The binding site on this HicA family toxin, from a type II toxin-antitoxin system, is largely polar. Threonines, histidines and arginines surround a few aliphatic side chains spread over strands, loops and a helical face. A binder has to cover this surface while compensating for the hydrogen bonds that its polar groups would otherwise make with water.

Target sequence: MGFCTREKVIKALVLLGFRLVRVHEHIVMIRENADGTRTPLTLPNHHPIKGSTLRTICTQPGISRSEFLEAYNQT

Starting 92-residue minibinder: LSKKFSKKELYEQIPQLWEDVDELLEELLDKGGDPEKIGRKMARKFRKVLRNLREARMPSYVIEDMELLALGMAAAFKREYGLKLNMVNDEQ

All structures here are modelled, and every verdict on binding comes from a computed assessment of the interface, not a measurement.

The starting design engages the target through helices 1 and 3. On helix 1, binder W18 lies between target H26 and T56, while D22, L25, L29 and D30 follow the target's helical face. Helix 3 runs from target R22 across the strands to target T59. All mutations are in the binder, and each variant is built on and compared with the template, the best design at that point.

## Variant 1: I14R/D65G

I14R/D65G scores far below the template and yields no reliable bound model. In the template, I14 on helix 1 only grazes target H26. D65 on helix 3 forms a salt bridge with target R22, lies against target H26 and V28, and makes a backbone hydrogen bond with target T42. Glycine removes that side chain and tends to destabilize helices, a plausible cause, although the effect of I14R cannot be separated out.

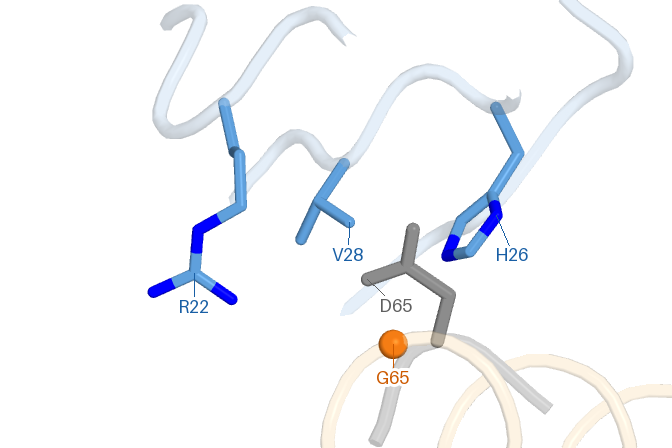
D65G near target R22, H26 and V28, with the old side chain in gray, the new one in orange and target residues in blue. These views use one predicted model apiece and draw its polar contacts as dashes; the text goes by what most predictions agree on, which may be fewer bonds.

## Variant 2: R79M

R79M is predicted to weaken binding greatly. R79 on helix 3 hydrogen-bonds to the backbone of target T59, whereas methionine has no side-chain donor and finds no lasting contact. The arginine probably secures this end of the interface.

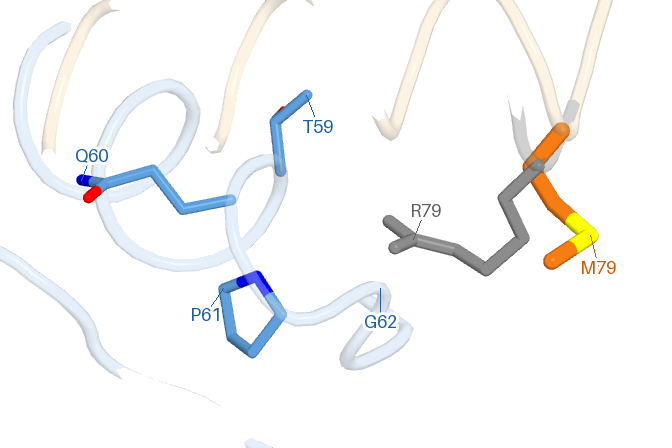
R79M beside target T59, Q60, P61 and G62.

## Variant 3: M73L

M73L gives a predicted gain and becomes the template. On helix 3, methionine rests against target T59, while leucine packs against target T56 and Q60. The branched, less flexible side chain may fit better against the nonpolar parts of these residues.

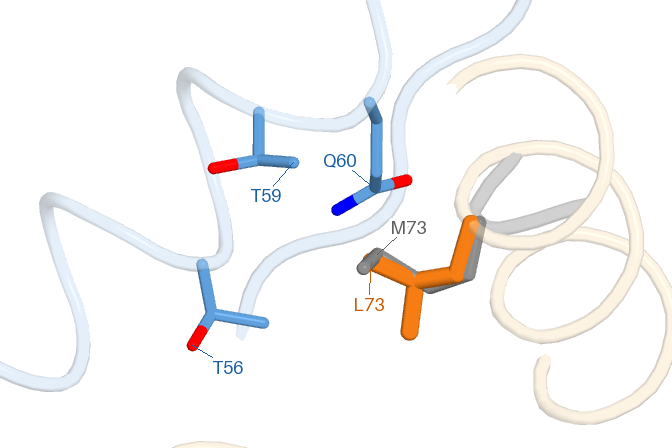
M73L with target T56, T59 and Q60.

## Variant 4: E26L

With E26L, predicted affinity falls. E26 on helix 1 is only marginally in contact with target R55. Leucine packs against that arginine, as binder L25 now does, but binder D22 loses packing with target T53 and binder D65 with target V28. The added nonpolar contact apparently does not repay these losses and the removal of a negative charge near the arginine.

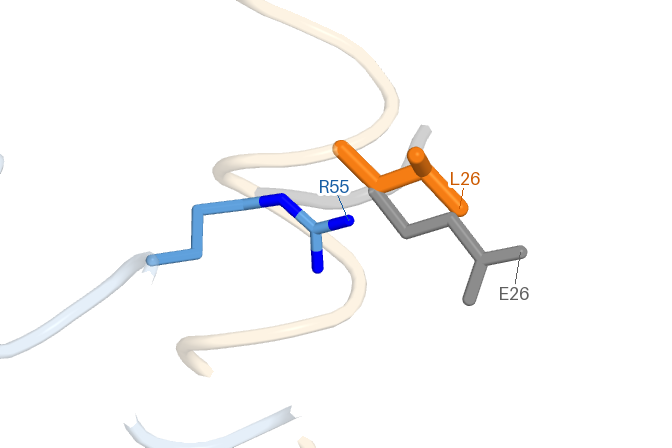
E26L next to target R55.

## Variant 5: D22H/G72Y

D22H/G72Y brings a large predicted loss, and the complex cannot be modelled with confidence. In the template, D22 on helix 1 contacts target S52 and hydrogen-bonds to target T53 and T56, while G72 on helix 3 just reaches target Q60. Histidine could disturb the hydrogen bonds and tyrosine could crowd the interface, so either may be responsible.

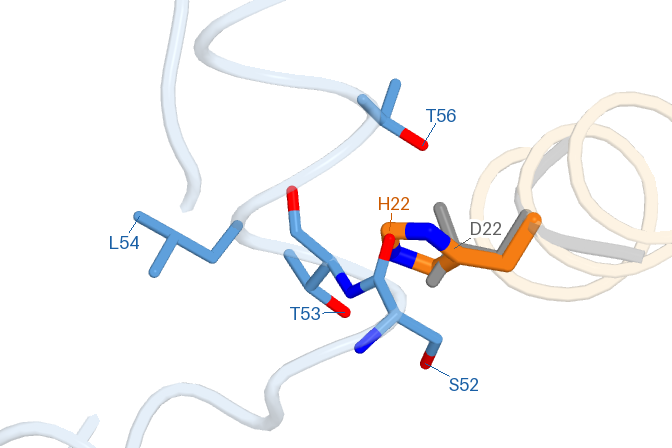
D22H, laid onto the earlier design's pose, with target S52, T53, L54 and T56.

## Variant 6: V21H/G72D

V21H/G72D is predicted to weaken binding severely, leaving no dependable docked structure. V21 on helix 1 originally skims target T56, and G72 skims target Q60. Both mutations put larger, polar groups where there may be little room or access to water. Their individual effects are unresolved.

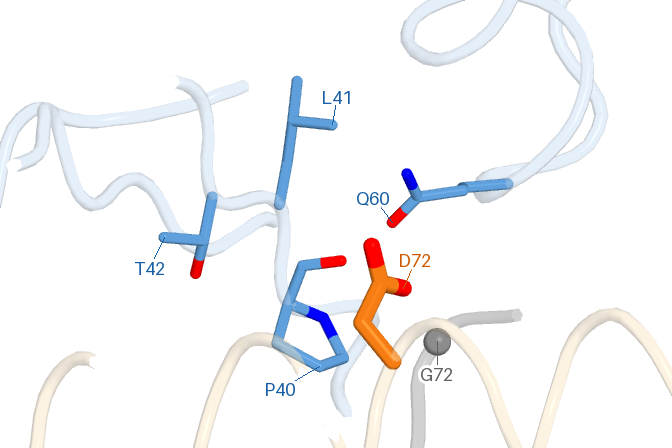
G72D among target P40, L41, T42 and Q60.

## Variant 7: L29W

L29W scores about level with the template and is not retained. Leucine at this helix 1 position packs against target R55. Tryptophan keeps that contact and extends to target T59, and binder L25 gains a backbone hydrogen bond with target R55. The contacts do not explain why these additions bring no predicted benefit.

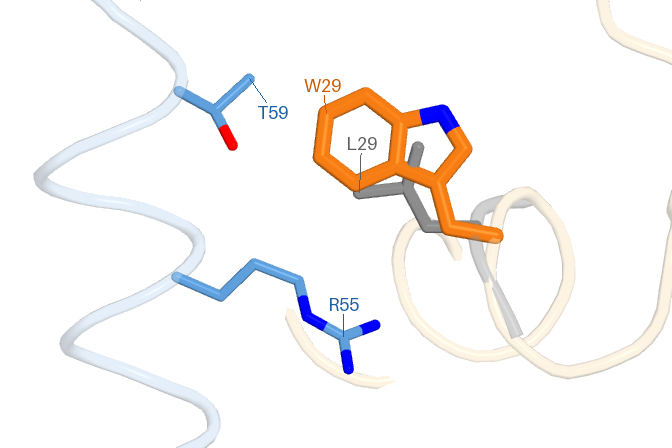
L29W alongside target R55 and T59.

## Variant 8: F77L

F77L leaves predicted affinity essentially unchanged. Neither side chain at this helix 3 position makes a persistent contact with the target, so the exchange of one hydrophobic residue for another probably goes unnoticed at the interface.

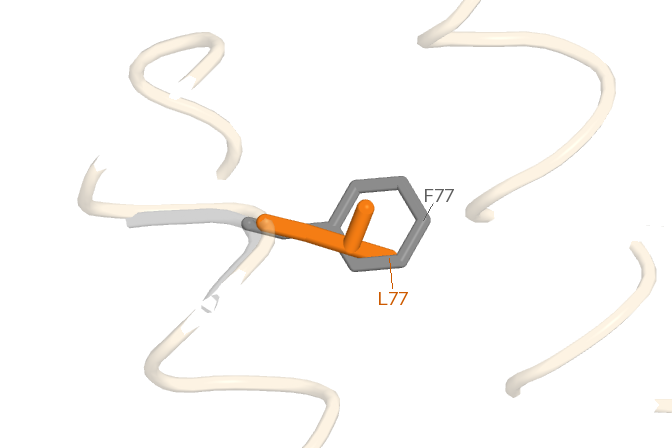
F77L, with no target residue close enough to be drawn.

## Variant 9: L68I

L68I scores above the template and is carried forward with M73L. Leucine on helix 3 covers target V28 and P40, and isoleucine keeps both while also reaching target L41. Because the two are isomers, the predicted gain likely reflects shape, with branching nearer the backbone suiting this nonpolar patch on the strands.

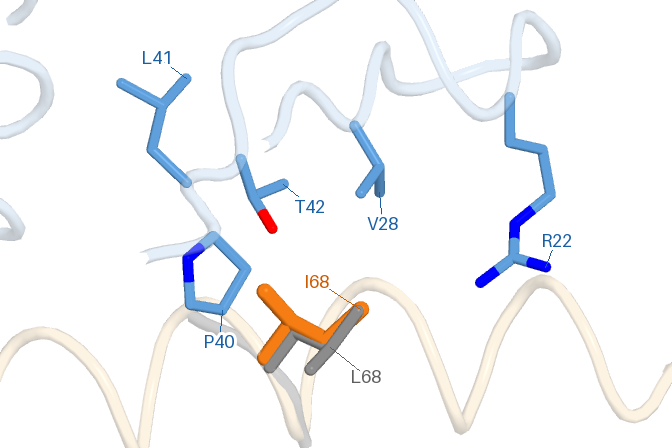
L68I facing target R22, V28, P40, L41 and T42.

## Variant 10: P59D

P59D produces no clear predicted change. The position lies in a binder loop, and neither proline nor aspartate holds a contact with the target. Binder Y11 gains packing against target E25, but without evident benefit, and the template stands.

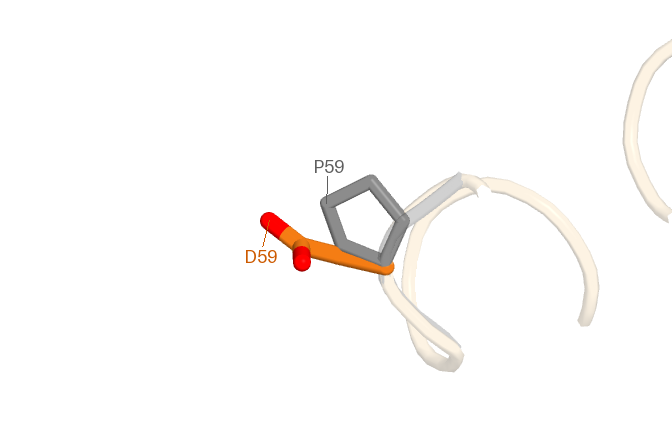
P59D, with no target residue near enough to show.

## Variant 11: D30E

D30E results in a predicted loss. D30 on helix 1 forms a salt bridge with target R55, which glutamate hardly reaches. Binder D22 also loses its hydrogen bond and packing with target T53. Since the charge is conserved, the extra methylene seems to misplace the carboxylate.

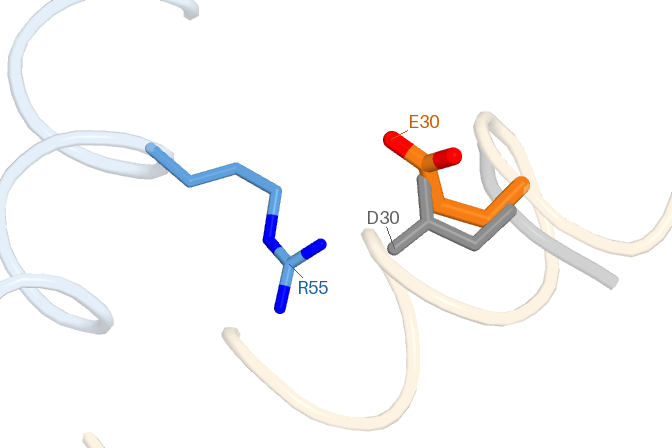
D30E near target R55.

## Variant 12: V21I

For V21I, predicted affinity holds steady. Isoleucine, like valine, makes only glancing contact with target T56. The position appears to tolerate a slightly larger aliphatic residue without profiting from it, and valine stays.

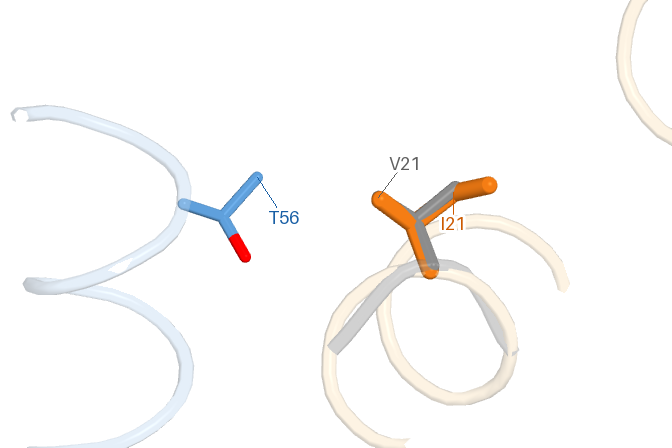
V21I beside target T56.

## Variant 13: G72K

G72K scores far below the template. Where glycine only brushes target Q60, lysine packs against target P40 and Q60. Elsewhere, binder E64 loses its salt bridge with target R22, binder D65 its packing with target V28, and binder L29 its packing with target R55. A side chain here probably pushes helix 3 out of position. That would also fit the large predicted losses of the paired variants containing G72Y and G72D.

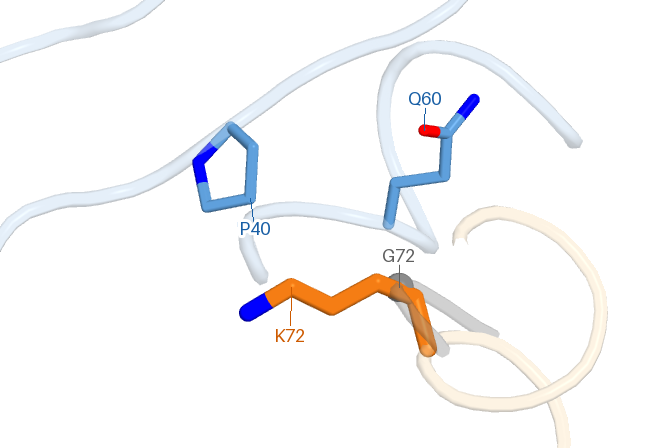
G72K with target P40 and Q60.

## Variant 14: P15A/L29Y

P15A/L29Y is predicted to strengthen binding, and both mutations join the template. Position 15 has no stable target contact as proline or alanine, and tyrosine at 29 packs against target R55 as leucine did. Binder Y11 gains a hydrogen bond and packing with target E25, and binder L25 a backbone hydrogen bond with target R55.

Removing proline may regularize helix 1, and an aromatic ring can pair well with arginine. However, L29W also produced the L25 hydrogen bond and was neutral, and neither of the present mutations is tested alone, so the predicted gain belongs to the pair.

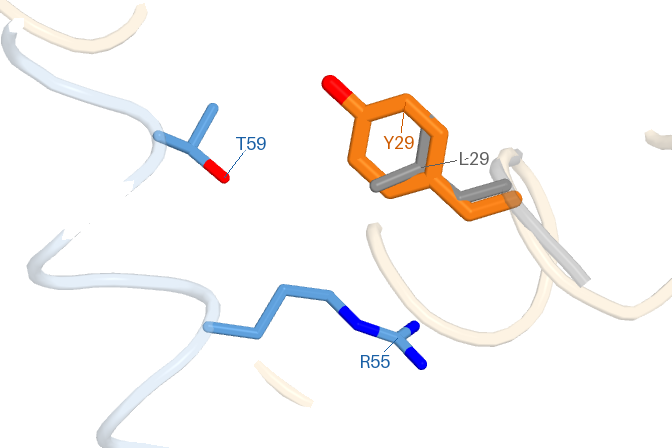
L29Y alongside target R55 and T59.

## Variant 15: D22Y

Predicted affinity drops with D22Y. Tyrosine packs against target K50, S52, T53 and T56 and keeps the hydrogen bond to target T53, but lacks aspartate's bond to target T56. Binder W18 loses contact with target T53. Binder L25 exchanges its backbone hydrogen bond with target R55 for packing and leaves target T59. The ring seems to displace its neighbors, suggesting that a compact acceptor better suits these threonine hydroxyls.

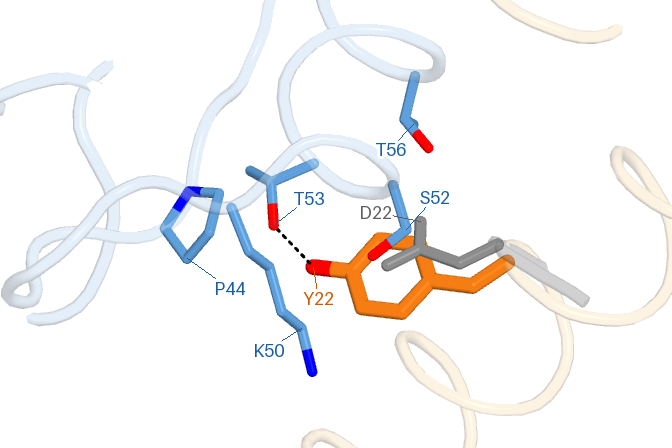
D22Y among target P44, K50, S52, T53 and T56.

## Variant 16: M66H

M66H scores on a par with the template and is not kept. On helix 3, histidine turns methionine's slight contact with target H26 into packing, and binder Y61 gains a hydrogen bond to target E25. Binder L69 and L73 lose packing with target T42 and T56, respectively, so the changes may cancel.

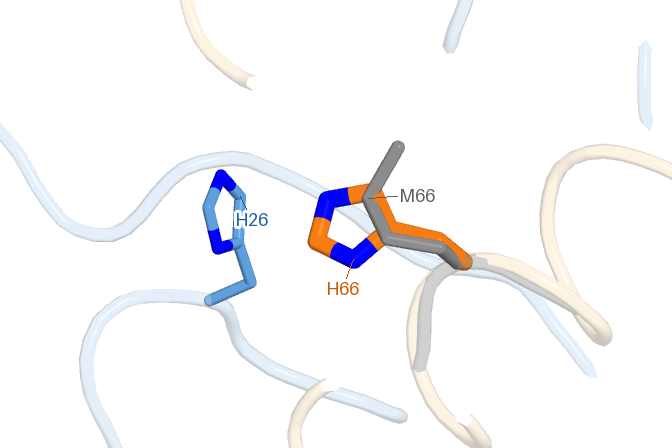
M66H next to target H26.

## Variant 17: W18F

W18F causes a steep fall in predicted affinity. Tryptophan hydrogen-bonds to target H26 and packs against target H26, T42, L43, P44, T53 and T56. Phenylalanine, smaller and lacking the indole NH, retains only packing with target H26 and P44. Binder I14, V21 and L25 pick up packing, but L25 loses its backbone hydrogen bond and binder L73 its contact with target T56. Both the size and the donor of tryptophan probably matter.

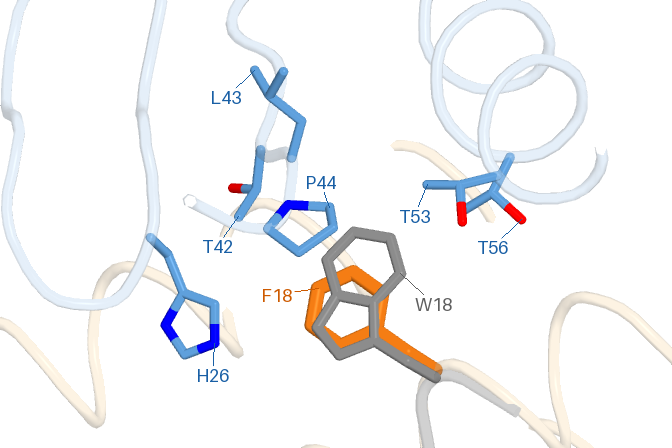
W18F surrounded by target H26, T42, L43, P44, T53 and T56.

## Variant 18: E26D/I68L

E26D/I68L scores below the template. Aspartate forms a salt bridge with target R55, which glutamate only approached. Leucine at 68 gives up the contact with target L41, and binder L73 loses packing with target T56. Reversing the earlier favorable L68I could account for the predicted loss, and the value of E26D alone remains unknown.

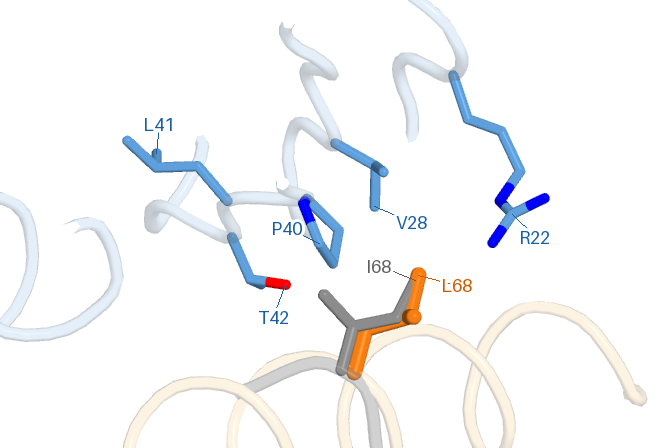
I68L facing target R22, V28, P40, L41 and T42.

## Final design and site preferences

The best design is variant 14, which carries P15A/L29Y/L68I/M73L. It scores far above the starting design, and its interface is predicted with confidence.

Final sequence: LSKKFSKKELYEQIAQLWEDVDELLEELYDKGGDPEKIGRKMARKFRKVLRNLREARMPSYVIEDMEILALGLAAAFKREYGLKLNMVNDEQ

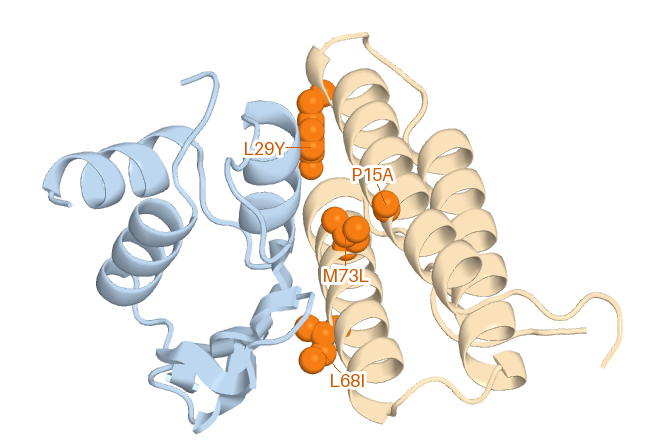
The final complex, with the target in pale blue, the binder in pale orange and side chains that differ from the start as orange spheres.

The predictions favor a tryptophan at binder position 18, spanning the target's strands and helix and hydrogen-bonding to target H26. Around it, they favor precisely placed polar groups on the binder: D22 at target T53 and T56, D30 at target R55, and R79 at the backbone of target T59. Binder E64 and D65 pair with target R22, and binder E19 with target K50, although none is tested individually.

For packing, the models prefer branched aliphatic residues on helix 3, with I68 over target V28, P40 and L41, and L73 against target T56, T59 and Q60. Binder A15 and Y29 are supported as a pair.

The predictions argue against replacing glycine at binder position 72, shrinking the ring at 18, enlarging the aspartates at 22 or 30, or putting nonpolar residues at 26 or 79. Added contacts bring no predicted benefit in the variants where they come at the expense of established ones.